# Side-chain replacements in a nanobody against MazF3

The target is the mRNA interferase MazF3.

Target sequence: MRPIHIAHLDKTRPVLVLTRELVRPYLTRVTIAPITSTIRGLSTEVPVGASNGLDHDSVVSCDNVVTVPTSTLGRLIGHLLPGQETQLAEAIRAAFDLA

Starting nanobody, numbered sequentially rather than by an antibody scheme: QVQLVESGGGLVQAGGSLRLSCAASGNNSKSNDWGWYRQTPGSQRELVATIFLTSRNSAGNTNYVDSVKGRFTISGDNAKNTVYLQMSSLKPEDTAVYYCNLFAYDSVEKEWVEYWGQGTQVTVSS

Computed backbone of the complex, before any changes:
């Protein structure tokens, strides 16, 4: 399951790591999606919360995917759940207009 | 508004010890990512140590930069909204301004916020 970390971006925030875990140890950069408690109800958002180690209801925003240095990642907060991985696939398809 | 205040800095001989403290006011979060960072003039702020505290506190949630492992210990007391850095076997290269850091959910801002203290000077003389 994809991990959720603190990331030290332009401002520090929780993020979902999108880069597949099998190759991540060999990369100097990683692709992430930000997590925010500002919930807009978009098809490109994935609900996350207490079950993922976050102490407030939030969303992964798949419209704001970014690739950053791996050193940007801080503490592991938690992971997605299997049902949320399915929701993520749908949100990514919507965000990038895929079939 | 959340405010962080550091204390405990000063001048110390090489090999000596100092204990830094940082108290937060206005923080209502139960899950708190605390950190100590340091900075010398002309350099970027460097992570020193982090601790994640909940209402139950766990020593397993600490991390240290390699250069301080075995010499520095981060600890905290969530009930007092306070984090500490016990610094031992101090070296001249530990001389820096030390900053307290807190990352937590802010119920007024309704978002995750990172807070910084004003910094406290640590000077290690040879």
């Amino acid at each position: 399951m994809r991990p959720i970390h603190i990331a030290h971006l332009d401002k520090t925030r929780p993020v979902l790591v999108l880069t597949r875990e099998l190759v991540r140890p060999y990369l100097t950069r990683v692709t992430i999606a930000p997590i925010t408690s500002t919930i807009r109800g978009l098809s490109t958002e994935v609900p996350v919360g207490a079950s993922n180690g976050l102490d407030h209801d939030s969303v992964v925003s798949c419209d704001n995917v970014v690739t950053v240095p791996t050193s940007t990642l801080g503490r592991l907060i938690g992971h997605l759940l299997p049902g949320q991985e399915t929701q993520l696939a749908e949100a990514i398809r919507a965000a990038f207009d895929l079939a | 508004q959340v405010q962080l205040v550091e204390s405990g800095g000063g001048l110390v001989q090489a090999g000596g010890s100092l204990r830094l403290s940082c108290a937060a006011s206005g923080n209502n979060s139960k899950s708190n990512d605390w950190g100590w960072y340091r900075q010398t003039p002309g350099s970027q702020r460097e992570l020193v140590a982090t601790i994640f505290l909940t209402s139950r506190n766990s020593a397993g949630n600490t991390n240290y930069v390699d250069s301080v492992k075995g010499r520095f210990t981060i600890s905290g007391d969530n009930a007092k909204n306070t984090v500490y850095l016990q610094m031992s076997s101090l070296k001249p290269e530990d001389t820096a301004v030390y900053y307290c850091n807190l990352f937590a959910y802010d119920s007024v801002e309704k978002e995750w916020v990172e807070y910084w203290g004003q910094g406290t000077q640590v000077t290690v003389s040879s």

All structures and binding effects described here are computed predictions, not experimental findings.

## CDR3 and CDR2 at the target surface

The Ala104Ser variant is predicted to bind the target about as well as the starting nanobody. Neither alanine nor serine at this CDR3 position keeps a steady contact with MazF3, so the added hydroxyl apparently has no partner there. The starting sequence remains the working design, the one on which the next replacement is made.

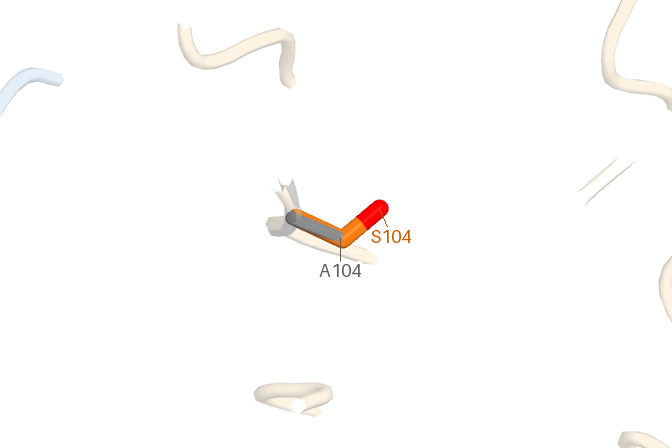
Ala104Ser, with the old side chain gray and the new one orange; target residues, blue in close-ups, are too distant to appear here. Here and below, any dashes link polar atoms that lie close in one sampled model; the discussion ignores those that don't recur across predictions.

With Phe52Val, the binder is predicted to fall far short of the working design. In CDR2, Phe52 rests against the target's Arg75, whereas the valine variant has no reliable bound pose. A short, branched side chain probably cannot cover the arginine as a flat ring does. Phe52 stays.

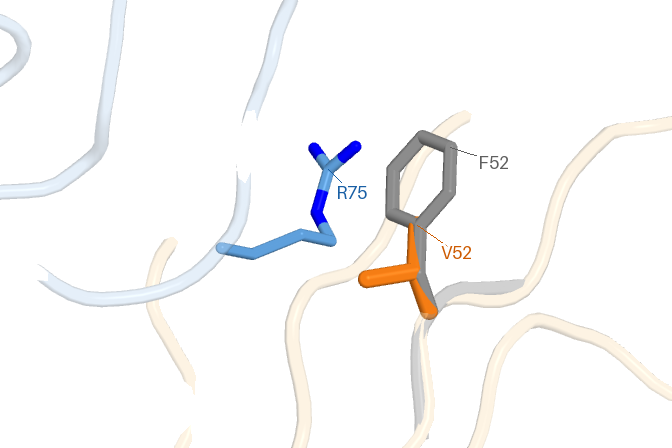
Phe52Val, overlaid on the working design's pose beside target Arg75.

Tyr105Phe brings a large predicted loss in complex formation. The CDR3 tyrosine lies against target Ser37 and His56, and with phenylalanine the binder cannot be placed with confidence. Only the hydroxyl has been removed, which suggests that this polar patch needs a polar group as well as a ring. The tyrosine is kept.

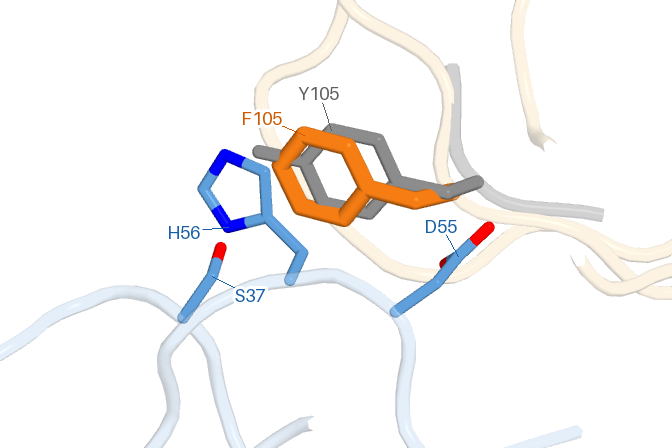
Tyr105Phe with target Ser37, Asp55 and His56.

Incorporating Phe103Leu is expected to reduce affinity sharply. Phe103, also in CDR3, sits on the target's strand residues Ile6, Thr12 and Arg13. Leucine preserves hydrophobicity but gives no dependable complex, so the breadth and flatness of the ring may be what this surface requires. The replacement is dropped.

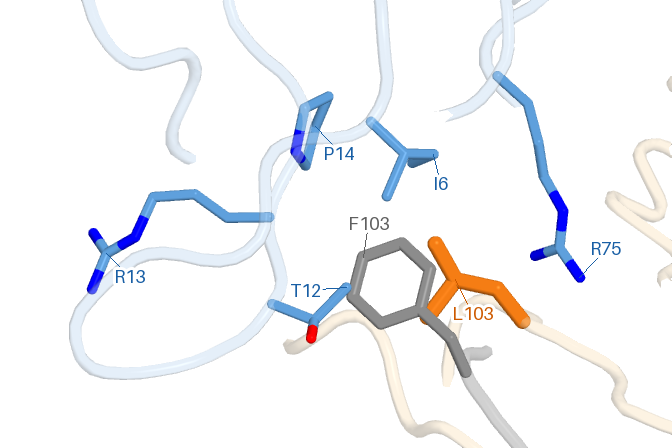
Phe103Leu among target Ile6, Thr12, Arg13, Pro14 and Arg75.

The modelled outcome of Glu111Val is a large loss of target engagement. This CDR3 glutamate leans on target Thr36 and hydrogen-bonds both to it and to the backbone of Ser37. Valine's side chain cannot form such bonds, a likely reason that no clear binding mode emerges. Glu111 is retained.

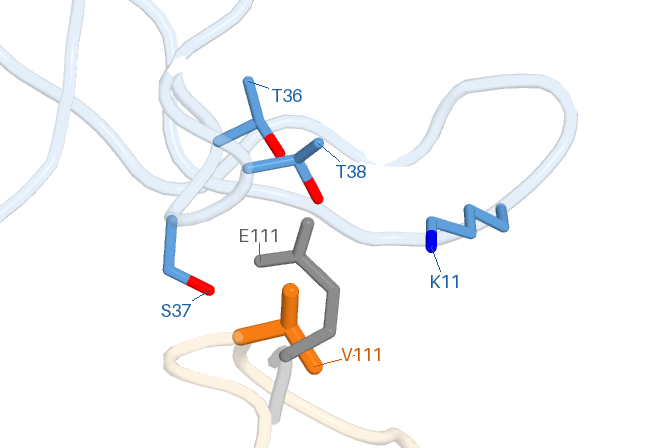
Glu111Val, overlaid on the working design's pose near target Lys11, Thr36, Ser37 and Thr38.

The Phe103Met variant is predicted to bind far worse than the working design and is set aside. Methionine is flexible and might in principle adapt to target Ile6, Thr12 and Arg13, where the phenyl ring lies, yet the binder's position becomes uncertain. As with leucine, nonpolar character alone seems insufficient.

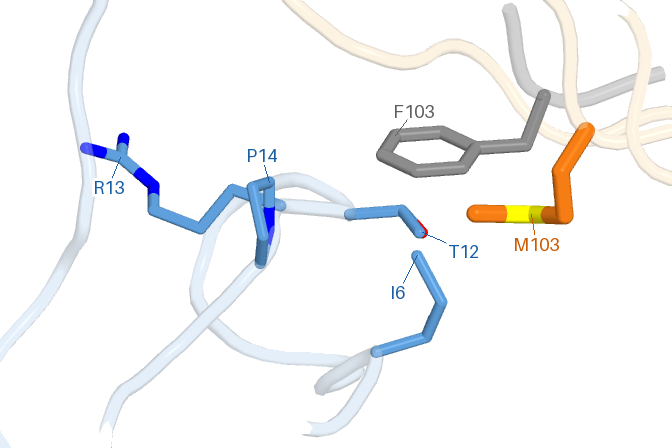
Phe103Met with target Ile6, Thr12, Arg13 and Pro14.

A binder carrying Tyr105Trp greatly underperforms the working design in the predictions. Tyrosine's fit against target Ser37 and His56 gives way to an ill-defined complex. Tryptophan is aromatic and can donate a hydrogen bond, but its greater bulk and differently placed donor may not suit the site. The working design is unchanged.

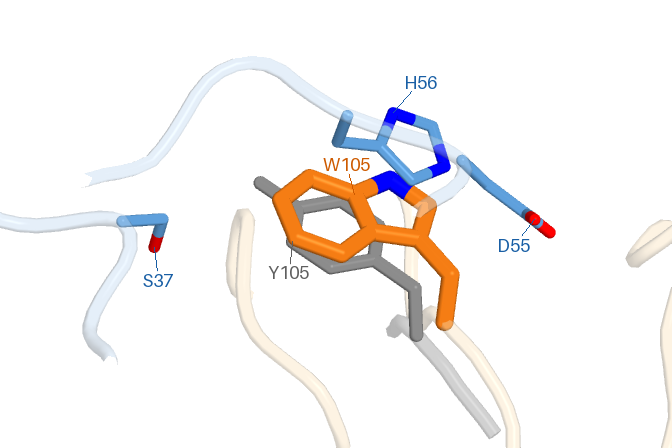
Tyr105Trp beside target Ser37, Asp55 and His56.

For Phe103Tyr, the computed consequence is a severe loss of binding. The ring that meets target Ile6, Thr12 and Arg13 is still present, but no trustworthy pose results. The extra hydroxyl may crowd the strands or be buried without a partner, and Phe103 stays. Phenylalanine and tyrosine thus appear not to be interchangeable at either binder position 103 or 105.

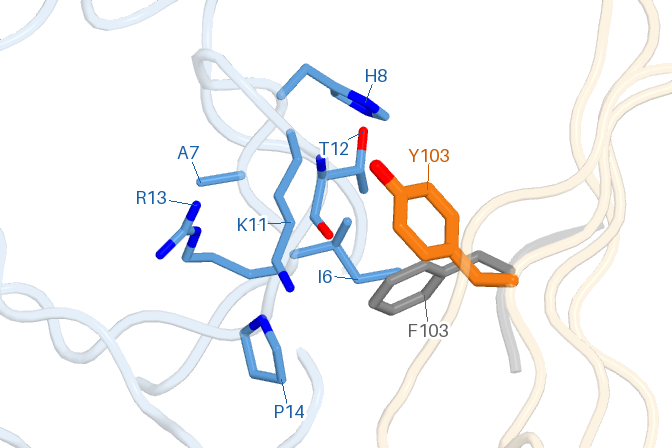
Phe103Tyr, overlaid on the working design's pose among target residues including Ile6, His8, Thr12 and Arg13.

Introducing Tyr105Val is expected to lower affinity greatly, and the variant is discarded. Valine has neither the ring nor the hydroxyl and probably cannot reach across target Ser37 and His56 as tyrosine does. The binder has no settled placement with it.

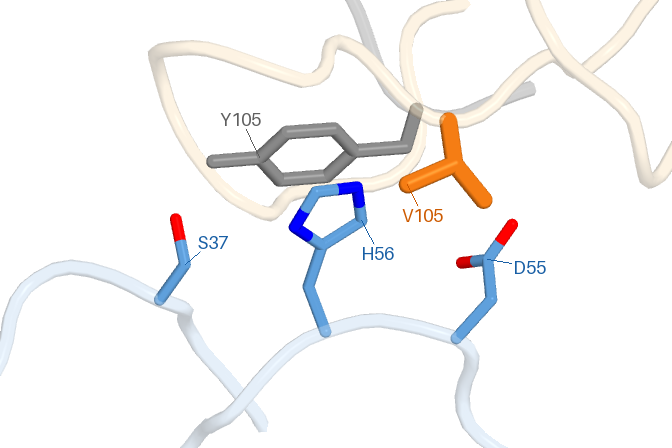
Tyr105Val, overlaid on the working design's pose near target Ser37, Asp55 and His56.

The predicted result of Tyr105Asn is much weaker engagement. Asparagine offers hydrogen-bonding groups to the patch at target Ser37 and His56, but yields no convincing complex. Polarity apparently does little without tyrosine's length and packing surface, so Tyr105 remains.

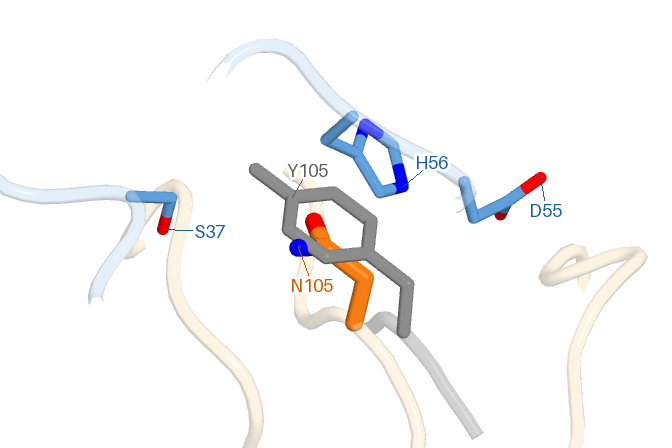
Tyr105Asn with target Ser37, Asp55 and His56.

The Glu111Leu variant binds far worse in the model and is not kept. Leucine is closer to glutamate in size than valine is, yet the pose is again unreliable. The two variants together suggest that nonpolar packing cannot substitute for the carboxylate and the hydrogen bonds to target Thr36 and Ser37.

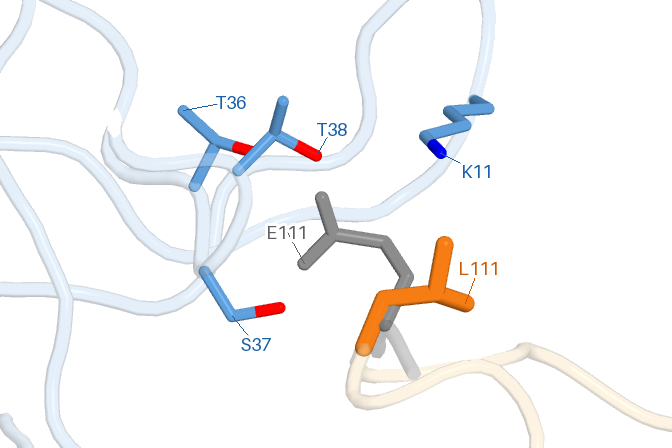
Glu111Leu, overlaid on the working design's pose near target Lys11, Thr36, Ser37 and Thr38.

## CDR1 and the neighboring CDR3 loop

With Asn28Ile, the binder is predicted to outperform the working design. Neither residue at this CDR1 position makes a lasting target contact, but the binder shifts on MazF3. Target Arg75 gains a hydrogen bond to the backbone of binder Asp33 and comes to lie against the framework residues Tyr37 and Leu47. In exchange, binder Asp33 leaves target Ile6, binder Phe52 leaves Arg75, and the backbone of binder Lys110 loses its hydrogen bond to target Ser37.

The effect seems indirect, perhaps through the shape of CDR1; the contacts do not show how isoleucine causes the shift. Asn28Ile joins the working design.

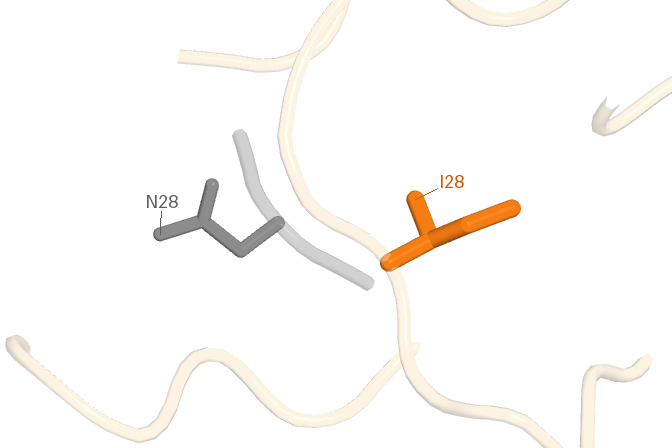
Asn28Ile, with no target residue near enough to be drawn.

Tyr105Ser, made on this new background, carries a large predicted cost to complex formation. In the shifted pose, Tyr105 still lies against target Ser37 and His56, while also hydrogen-bonding to Ser37 and, through its own backbone, to target Asp55. Serine leaves the binding mode unresolved, presumably because its hydroxyl sits on too short a side chain. Tyrosine is kept.

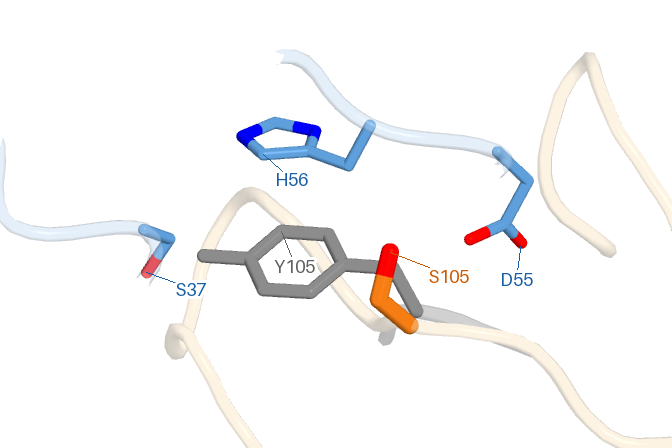
Tyr105Ser, overlaid on the working design's pose beside target Ser37, Asp55 and His56.

Incorporating Asp33Asn is expected to boost affinity greatly. In CDR1, Asp33 touches target Ile77 and makes its backbone hydrogen bond to Arg75, but it also holds a negative charge close to the target's Asp55. Asparagine keeps both useful contacts, adds a hydrogen bond to the backbone of target Gly53 and forms another to Arg75.

The likely explanation is that an amide of nearly the same shape removes the repulsion and supplies a hydrogen-bond donor, which a carboxylate lacks. The working design now carries Asn28Ile and Asp33Asn.

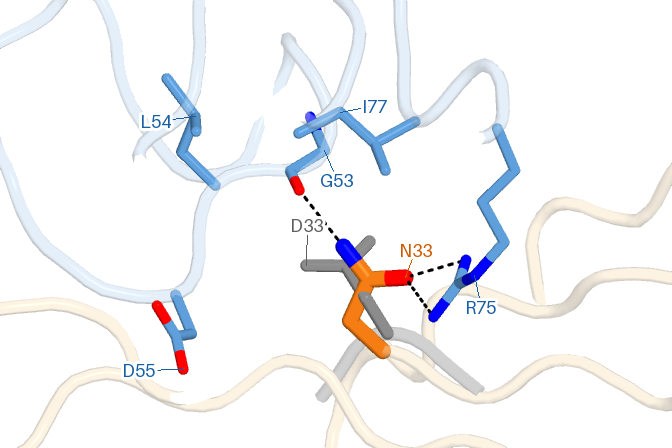
Asp33Asn among target Gly53, Leu54, Asp55, Arg75 and Ile77.

The computed outcome of Gly35Glu is a steep drop in engagement. Gly35, at the end of CDR1, only grazes target Arg75. A glutamate might seem well placed for a salt bridge, but the variant finds no credible pose, possibly because there is too little room for a side chain. Glycine stays.

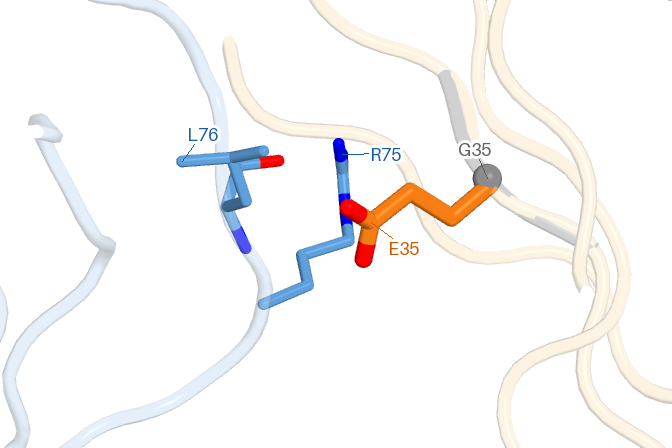
Gly35Glu, overlaid on the working design's pose near target Arg75 and Leu76.

The Gly35Leu variant is predicted to bind far worse and is rejected. Leucine does make fuller contact with target Arg75 than glycine does. However, binder Tyr37 and Leu47 both lose their hold on that arginine, and binder Phe103 parts from target Arg13. Glycine seems to leave the space that lets Arg75 reach the framework, so a new contact here can cost more than it adds.

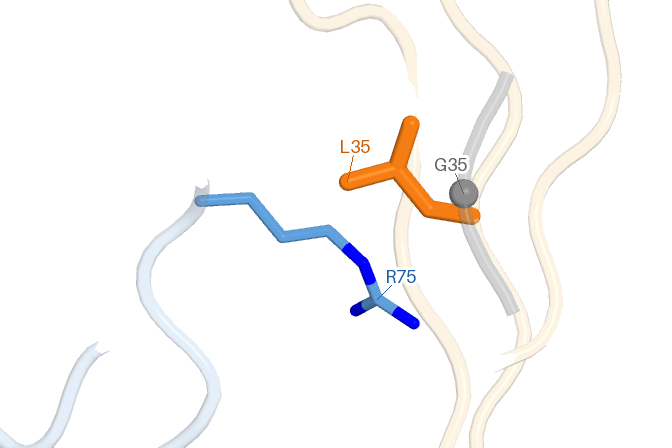
Gly35Leu beside target Arg75.

## Aromatic side chains of CDR3 and CDR2

Given Phe103Trp, the binder falls far below the working design in predicted binding. Phe103 now nestles among target Ile6, Arg13, Pro14 and Ile77, and tryptophan produces no well-defined complex. Its double ring is probably too large for the site. Phenylalanine is retained, having outperformed both larger aromatic and nonaromatic alternatives.

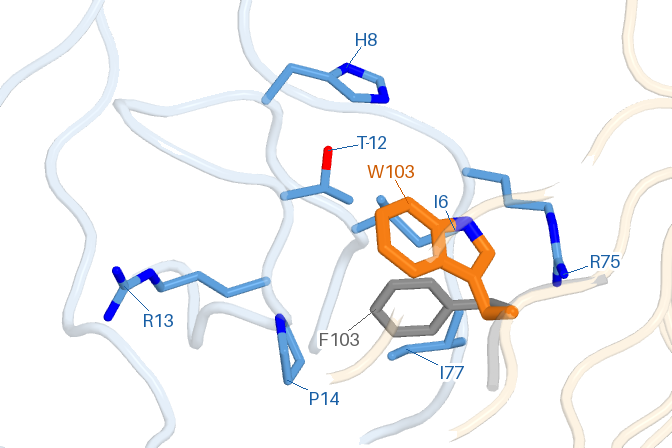
Phe103Trp, overlaid on the working design's pose among target residues including Ile6, Arg13, Pro14 and Ile77.

The consequence of Phe52Met for complex formation is a predicted loss. In the current pose, Phe52 spreads across the target loop residues Ala50, Gly53, Leu54 and Asp55, of which methionine keeps only Gly53. Binder Ser31 gains a contact with target Asp55, and binder Tyr37 a hydrogen bond to target Arg75, but these apparently do not repay the lost coverage. Phe52 remains.

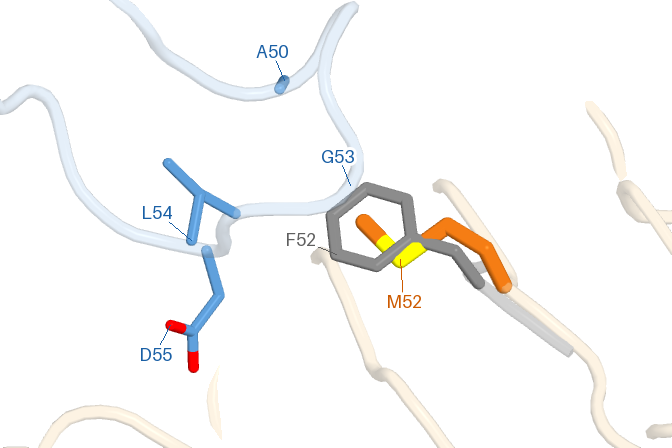
Phe52Met with target Ala50, Gly53, Leu54 and Asp55.

Introducing Trp112Leu is expected to weaken affinity severely. This CDR3 tryptophan rests on target Pro14 and Thr36 and hydrogen-bonds to Asp55. With leucine, the binder cannot be positioned reliably, plausibly because it lacks both the broad indole surface and the ring's hydrogen-bond donor. Trp112 is kept.

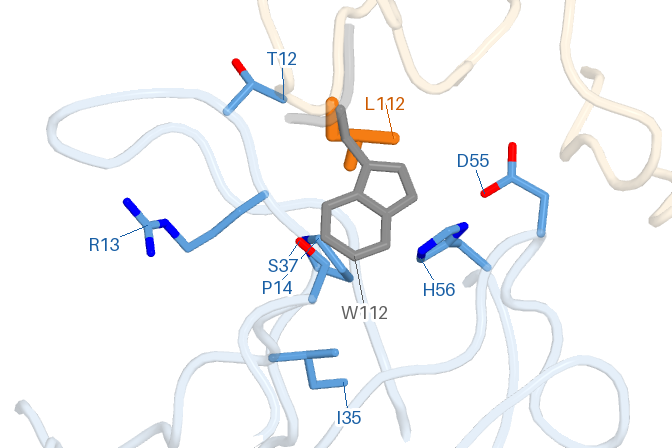
Trp112Leu, overlaid on the working design's pose among target residues including Pro14, Ile35, Ser37 and Asp55.

## The interface as a whole

The best design overall carries Asn28Ile and Asp33Asn. It is predicted to bind far better than the starting nanobody, and its interface is modelled with confidence.

Final sequence: QVQLVESGGGLVQAGGSLRLSCAASGNISKSNNWGWYRQTPGSQRELVATIFLTSRNSAGNTNYVDSVKGRFTISGDNAKNTVYLQMSSLKPEDTAVYYCNLFAYDSVEKEWVEYWGQGTQVTVSS

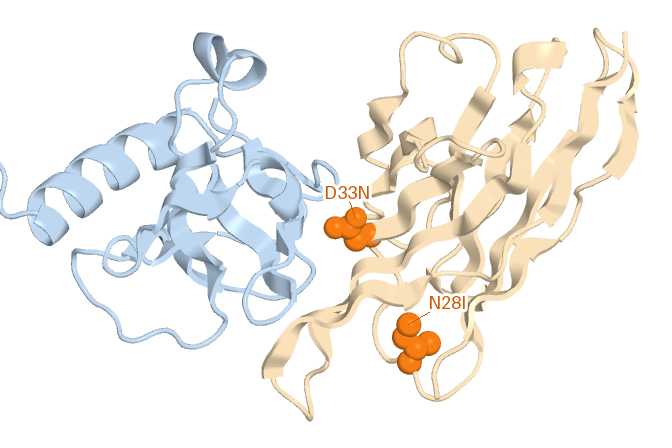
The final complex, with MazF3 pale blue, the nanobody pale orange, and the side chains introduced by Asn28Ile and Asp33Asn as orange spheres.

The predictions favor a binder with closely matched aromatic side chains. Phe103 covers target Ile6, Arg13, Pro14 and Ile77, and Phe52 covers the target loop from Ala50 to Asp55. Tyr105 brings a ring and a hydroxyl to target Ser37 and His56, while Trp112 combines packing against Pro14 and Thr36 with a hydrogen bond to Asp55. Every replacement tried at these positions is predicted to weaken binding, however conservative it looks.

Around these rings, the predictions favor a neutral amide at binder position 33, near target Asp55, and glutamate rather than a nonpolar residue at 111. That glutamate, tested only in the starting pose, forms a salt bridge with target Lys11 in the final one. Isoleucine is preferred to asparagine at binder position 28, apparently for its indirect effect on the pose, and glycine at 35 seems to let target Arg75 settle against binder Tyr37 and Leu47. The changes to avoid are a negative charge at 33, bulk at 35, a hydrophobic side chain at 111, and reshaping of the aromatic contacts.